Client: The target is the PTS system fructose IIA component from Candidatus Accumulibacter.

Target sequence: MCLPTTLCRRASVSPLARPGVLLIAHAPLAQAFVCVAEHVLGRVDRPLAALDLAADDSREHALLAAQSLAAGMGCGDLLILVDIHGGPSPCVVAQRLCEIWGPRARLVGGLNVAMLLTALECSDGEVGRLAEEVAEAARIGVCNGGLS

Starting binder: PSKKEEARAKAKAALESDDLEELKAAGEEVMDLLAEFVEDPDDYEFFRNIHEMVVELDDPEDYKGFFKGAALYAR

Predicted complex (target, then binder):
């Protein structure tokens, strides 16, 4: 089920315009990434929430859960990170959430640890630029041998 | 306790229940509490819309999602 009548959320309502980070992934991957971030950083100051989807979760219920977590973070800007880009449910749900949330939401697929750590440490105020930065960090974080 | 602390406590307590009637009652209480302390009207309206959808779907799992979001907001 889709919630198309929900109006686009306006831009930022916070003067500090700090993006919240929402992970949507195949269970149990989203929570596992949260645990890794907490281990590596010690504390996570940027709002961070995780939504793990089971194989039999309906997309309508998953979208409502995603909306609930996004609202809970209380951030005007929303950066959504998904494990697999494309047709799988995490990305489909994330795309729908971006439609509901409006222009201050961005979606990045292909989640890895480098992507997440960059998302939590970067303080750029413009969410589209942040999305570009985390995508680049994810690509750089994949090293096929060499002088690593 | 502040209204924010009450909302957090109520939402967390509701997460422990599987009884739909308890979840419904808790949902109404949490919305009343949010109305008392949420200052950003867009934040409040987003929770109000979510709660309306949760009530319409009448599914305990959707209520649990709502309470997780409310508890997170009320931190």
């Amino acid at each position: 089920m889709c919630l198309p009548t929900t109006l686009c959320r306006r831009a930022s309502v916070s003067p500090l315009a700090r993006p919240g980070v929402l992970l949507i992934a195949h269970a149990p991957l989203a929570q596992a990434f949260v645990c890794v971030a907490e281990h590596v950083l010690g504390r996570v100051d940027r709002p961070l929430a995780a939504l793990d989807l089971a194989a039999d979760d309906s997309r309508e219920h998953a979208l409502l859960a995603a909306q609930s977590l996004a609202a809970g973070m209380g951030c005007g800007d929303l950066l959504i990170l998904v494990d697999i880009h494309g047709g799988p449910s995490p990305c489909v749900v994330a795309q729908r959430l971006c439609e509901i949330w409006g222009p201050r939401a961005r979606l990045v697929g292909g989640l890895n640890v480098a992507m997440l750590l960059t998302a939590l440490e970067c303080s750029d105020g413009e969410v589209g630029r942040l999305a570009e930065e985390v995508a680049e960090a994810a690509r750089i974080g994949v090293c096929n041998g060499g002088l690593s | 306790p502040s209204k924010k602390e009450e909302a957090r406590a109520k939402a967390k307590a509701a997460l422990e229940s599987d009884d739909l009637e308890e979840l419904k009652a808790a949902g109404e209480e949490v919305m009343d509490l949010l109305a008392e302390f949420v200052e950003d009207p867009d934040d409040y309206e987003f929770f109000r819309n979510i709660h309306e959808m949760v009530v319409e779907l009448d599914d305990p799992e959707d209520y649990k999602g709502f309470f997780k979001g409310a508890a997170l907001y009320a931190r």

Consultant: All structures and outcomes here are computed predictions, not laboratory measurements.

Client: Is the interaction likely to be reinforced by the binder mutations Phe47Tyr and Phe66Leu?

Consultant: No, likely badly undermined. Phe47, in the binder's third helix, rests on target Ala71, while Phe66, in the fourth, grazes target Ser68. The variant has no reliable placement. An added hydroxyl may suit the nonpolar Ala71 poorly, but either mutation could be responsible.

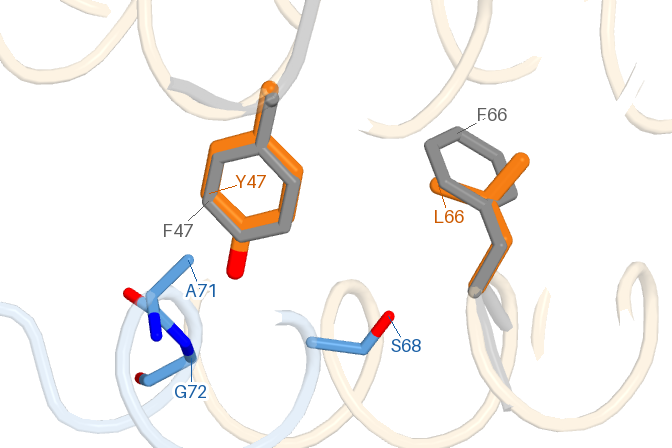
Phe47Tyr and Phe66Leu are overlaid on the earlier pose near target Ser68, Ala71 and Gly72, with old side chains gray, new ones orange and target residues blue. Each close-up shows one of several predicted models, with close polar atoms joined by dashes; the discussion ignores those that don't recur across predictions.

Client: Would Phe46Asp with Met53Leu be expected to raise or lower binding?

Consultant: Raise it, most likely, so this becomes the incumbent. In the third helix, position 46 trades packing against target Trp101 for a salt bridge with target Arg9. Met53 lay against target Leu3 and Leu64, whereas Leu53 only brushes Leu64. The new charge pair plausibly outweighs the lost packing.

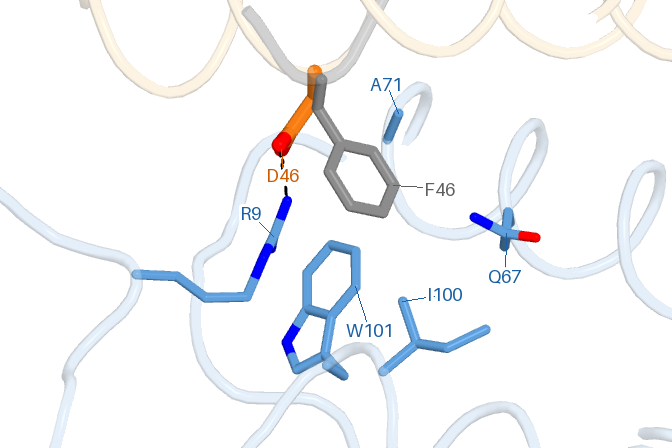
Phe46Asp is shown with target Arg9 and Trp101.

Client: With Asp46Ile, Ile50Ala and Ala70Val, is the binder predicted to hold on as well as before?

Consultant: No, it is predicted to hold on far less well, with no trustworthy pose. Isoleucine cannot keep the bridge to target Arg9, and alanine offers less surface where Ile50 met target Gln67. Either loss could matter; binder Ala70 had no stable contact.

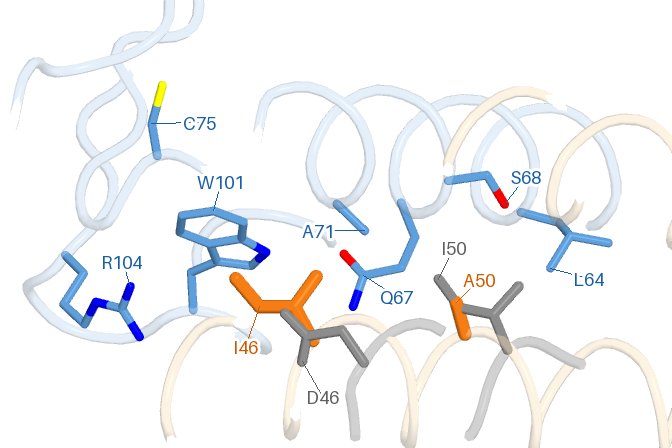
Asp46Ile and Ile50Ala are shown with target Leu64, Gln67 and Trp101.

Client: Are Asp40Glu, Asp46Ala and Asp59Ser likely to strengthen the interaction?

Consultant: No, likely weaken it greatly. Two salt bridges go: in a binder loop, Glu40 only skims target Arg10, and Ala46 gives up target Arg9 for faint contact with Leu7 and Ala71. Loop residue 59 also leaves target His61, and binder Ile50 leaves Gln67. Charge pairing seems valuable here.

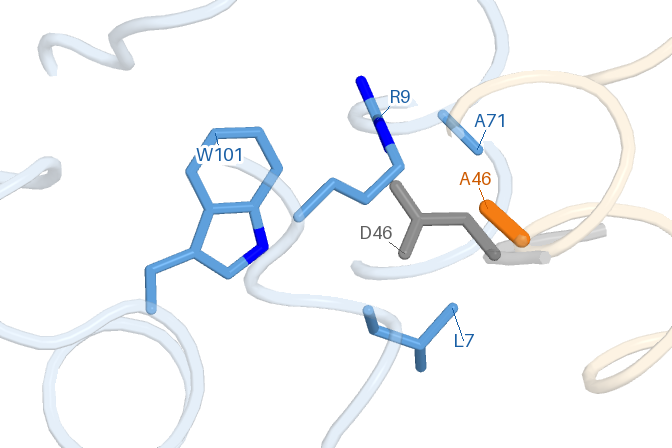
Asp46Ala is shown with target Leu7, Arg9 and Ala71.

Client: Are Glu61Tyr, Leu72Ala and Tyr73Lys predicted to raise or lower binding?

Consultant: Lower it sharply, most likely; no dependable pose emerges. In the fourth helix, Glu61 lay against target His61, Leu72 against target Gly72 and Met73, and Tyr73 against Gly72 and Gly74, with a backbone hydrogen bond to Gly72. Glycines leave backbone exposed for large side chains to cover, so losing leucine and the ring may be costly.

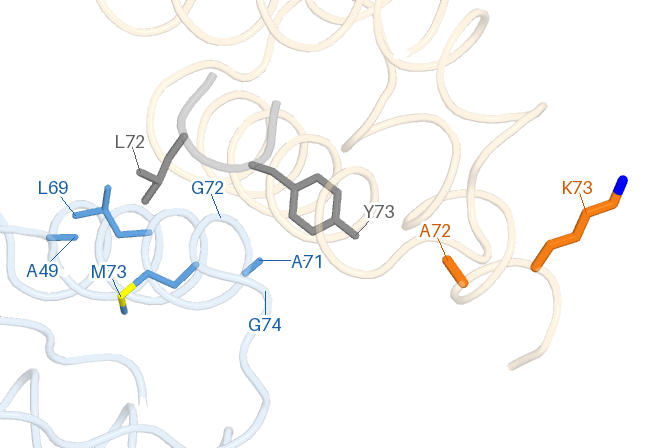
Tyr73Lys and Leu72Ala are overlaid on the earlier pose near target Gly72, Met73 and Gly74.

Client: Is a variant with Phe47Lys, Glu61Asp and Gly65Ala expected to keep its grip?

Consultant: No, its predicted grip is far weaker, and it sits differently. Lys47 loses the contact with target Ala71, and Asp61 scarcely reaches target His61. Binder position 65, which grazed target Ser68, now meets His61 and Leu64. Replacing a nonpolar ring with a charge is a plausible culprit.

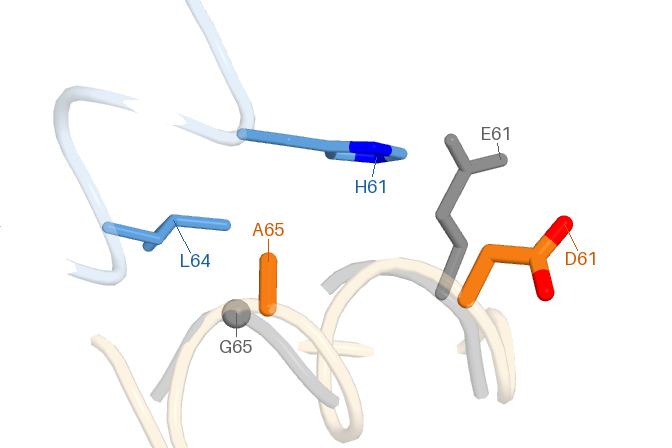
Gly65Ala and Glu61Asp are shown with target His61 and Leu64, the old binder laid onto the new pose.

Client: Is reinforcement likely from Asp59Asn and Leu72Thr?

Consultant: No, the interaction is likely much undermined, without a convincing pose. Asp59 loses its charge beside target His61, and the short, polar threonine probably covers target Gly72 and Met73 less well than leucine. This step cannot separate the two effects.

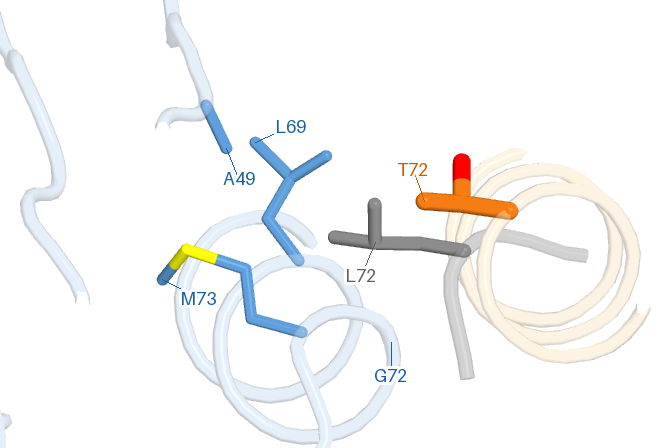
Leu72Thr is shown with target Leu69, Gly72 and Met73.

Client: Which way would Asp43Thr and Phe66Glu move predicted binding?

Consultant: Far down, most likely. Asp43, in the third helix, bridged to target Arg10, and Phe66 brushed target Ser68; neither replacement keeps a contact. The binder shifts, losing Asp46's bridge to target Arg9 and Arg75's hydrogen bond to the target's Gly72 backbone. Burying a glutamate in place of a ring may be disruptive.

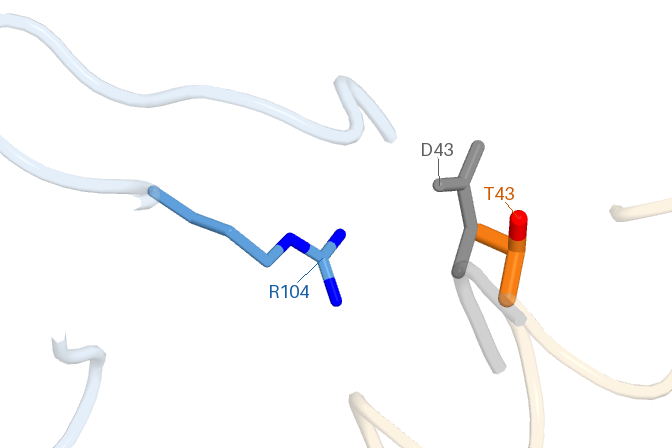
Asp43Thr is shown with target Arg104, the old binder laid onto the new pose.

Client: Does the modelled binder hold on as well with Ile50Met, Asp59Pro and Tyr73Gln?

Consultant: No, far less well in the prediction, which finds no credible placement. The original residues met target Gln67, His61 and the Gly72 and Gly74 pair, respectively. Proline constrains the loop and glutamine lacks tyrosine's flat face; either might contribute.

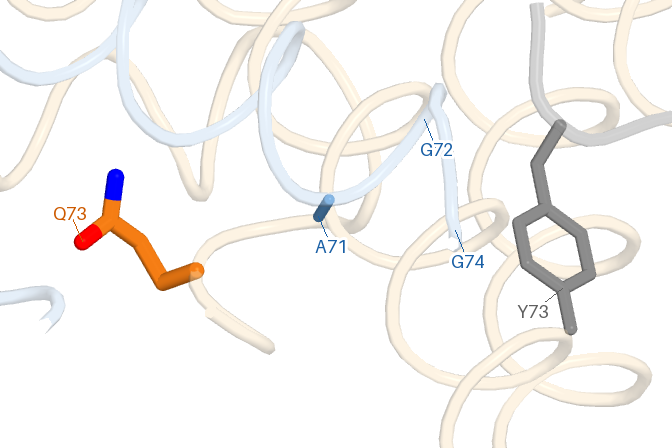
Tyr73Gln is overlaid on the earlier pose near target Ala71, Gly72 and Gly74.

Client: Are Phe66Lys and Arg75Leu likely to reinforce the interaction?

Consultant: No, likely undermine it severely, leaving the pose uncertain. Leucine cannot supply the side-chain hydrogen bond that the binder's terminal arginine made to target Gly72. Phe66 hardly touched target Ser68, yet all three variants replacing it fare badly, so perhaps it supports the binder's fold.

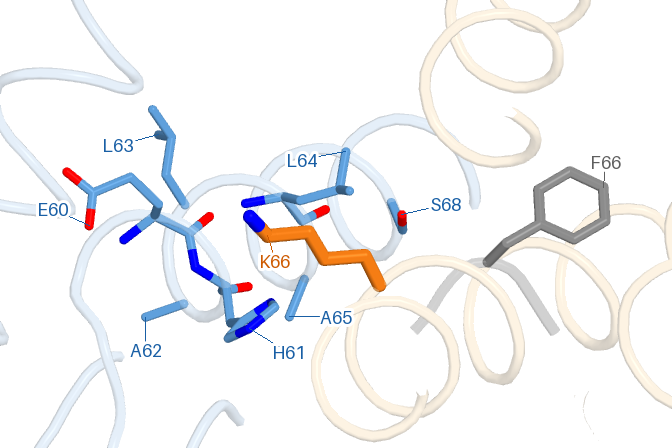
Phe66Lys is overlaid on the earlier pose near target Leu64, Ala65 and Ser68.

Client: Would Glu61Lys, Gly65Ala and Ala71Val be expected to raise or lower binding?

Consultant: Raise it, most likely, giving a new incumbent. Glu61 sat near the like charge of target Asp57; lysine removes that repulsion while only grazing target His61. Binder Ala65 now nestles against the target's own Ala65, and alanine generally steadies a helix. Val71 makes no lasting contact. Gly65Ala also appeared in a much poorer variant, so its effect may depend on its companions.

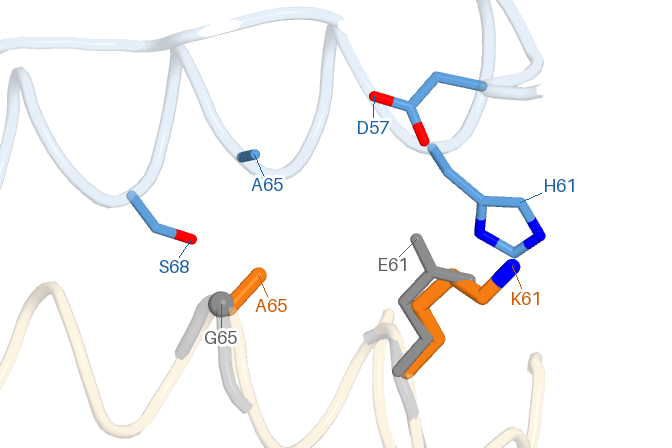
Glu61Lys and Gly65Ala are shown with target Asp57, His61 and Ala65.

Client: With Asp42Glu, Asp59Thr, Asp62Ile and Arg75Val, is the binder still predicted to hold on as well?

Consultant: No, it is expected to hold on much less well, with no settled pose. Binder Asp62 hydrogen-bonded to target His61 and Arg75 to target Gly72, bonds that nonpolar side chains cannot make. Asp42 only skimmed target Arg9 and Arg10, and Asp59 His61, so the lost bonds are likelier causes.

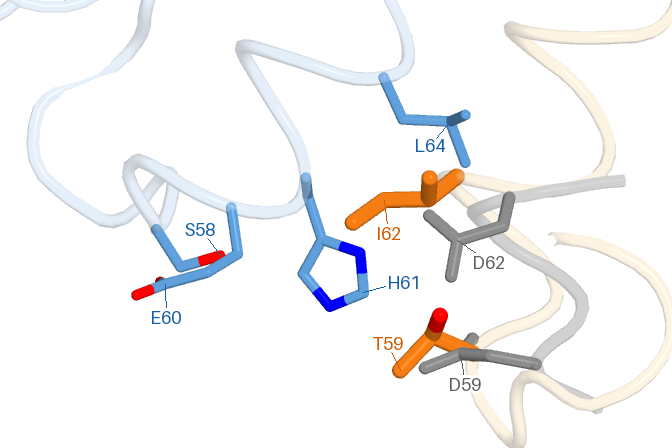
Asp62Ile and Asp59Thr are overlaid on the earlier pose near target His61 and Leu64.

Client: Is the interaction likely to be reinforced by Arg8Leu, Asp42Gln, Asp43Val and Ile50Val?

Consultant: Yes, likely reinforced, and this takes over as incumbent. Val50 meets target Leu64, Gln67 and Ser68, where isoleucine met only Gln67. Gln42 moves from grazing target Arg9 and Arg10 to lying against Arg104, and Val43 firms up a faint contact with target Gly74. Binder Asp46 switches its salt bridge from Arg9 to Arg104 and gains Ala71 and Trp101, although Arg75 loses its hydrogen bond. Leu8 makes no contact. Together, the mutations may let the third helix settle closer.

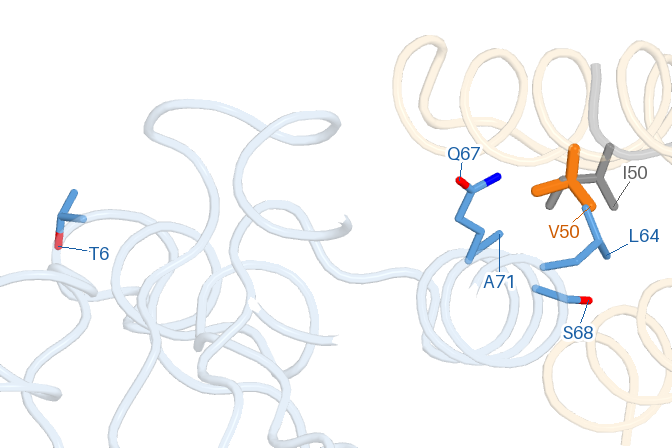
Ile50Val is shown with target Leu64, Gln67 and Ser68.

Client: Are Lys3Pro, Lys4Arg and Ala13Glu predicted to raise or lower binding?

Consultant: Neither; they would likely leave it about unchanged, so the incumbent stays. All lie in the binder's first helix, with no persistent target contact before or after.

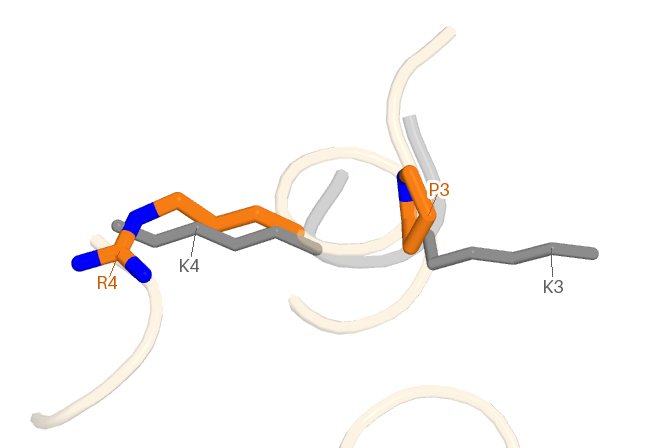
Lys3Pro and Lys4Arg are shown, with no target residue close enough to draw.

Client: Does the computed grip stay as good with Gln42Arg, Leu57Glu, Lys61His and Gly69Tyr?

Consultant: No, the predicted grip is far poorer and the placement unreliable. Binder Gly69 makes a backbone hydrogen bond to target Ser68, a close approach that tyrosine could block. Arg42 could repel target Arg104, which glutamine lay against. Lys61 rested on target His61, while Leu57 had no stable contact.

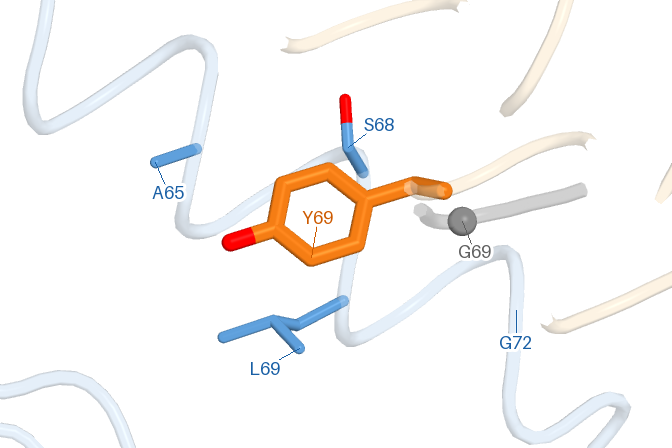
Gly69Tyr is shown with target Ser68, Leu69 and Gly72.

Client: Are Val43Tyr, Leu57Glu, Ala65Arg and Leu72Phe likely to strengthen the interaction?

Consultant: No, likely weaken it greatly, with no clear pose. Apart from position 57, these put bulk into close contacts: Val43 against target Gly74, binder Ala65 against target Ala65 and Ser68, and Leu72 against target Leu69, Gly72 and Met73. Crowding is a reasonable inference.

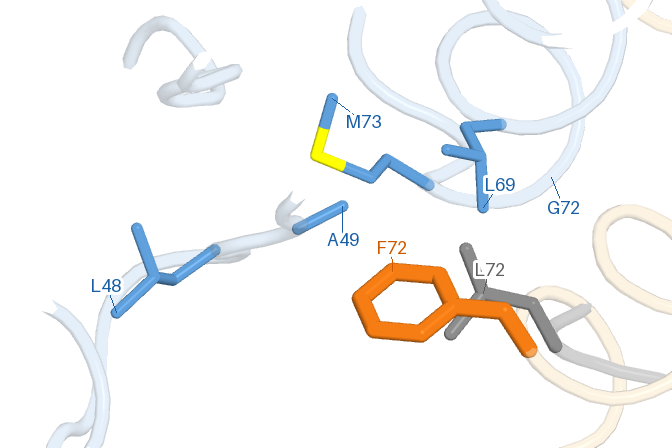
Leu72Phe is shown with target Leu69, Gly72 and Met73.

Client: Which design comes out best overall?

Consultant: The incumbent, carrying Arg8Leu, Asp42Gln, Asp43Val, Phe46Asp, Ile50Val, Met53Leu, Glu61Lys, Gly65Ala and Ala71Val. It is predicted to bind far better than the start, with a confidently modelled interface.

Its sequence: PSKKEEALAKAKAALESDDLEELKAAGEEVMDLLAEFVEDPQVYEDFRNVHELVVELDDPKDYKAFFKGAVLYAR

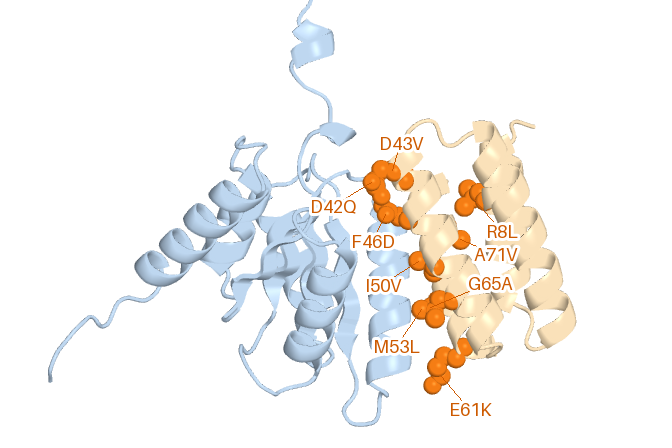
The final complex shows the target in pale blue, the binder in pale orange and side chains changed from the start as orange spheres.

Client: What does this target want from a binder?

Consultant: The predictions favor two helices laid along the target's stretch from His61 to Gly74. On one, they favor Asp46 paired with target Arg104, neutral Gln42 beside it, compact valines at 43 and 50, Phe47 over target Ala71 and Gly72, and aliphatic Leu53 and Val54 against target Leu64.

On the other, they favor Lys61 and hydrogen-bonding Asp62 at target His61, with small residues at 65 and 69 and a retained Phe66, all three offering backbone hydrogen bonds to target Ser68. Leu72 and Tyr73 cover the surface around target Gly72.

They disfavor acid near target Asp57, positive charge facing Arg104, bulk at 43, 65 or 69, and replacing Asp46, Phe47, Asp59, Phe66, Leu72 or Tyr73. Because every step combines mutations, each single-position preference remains an inference.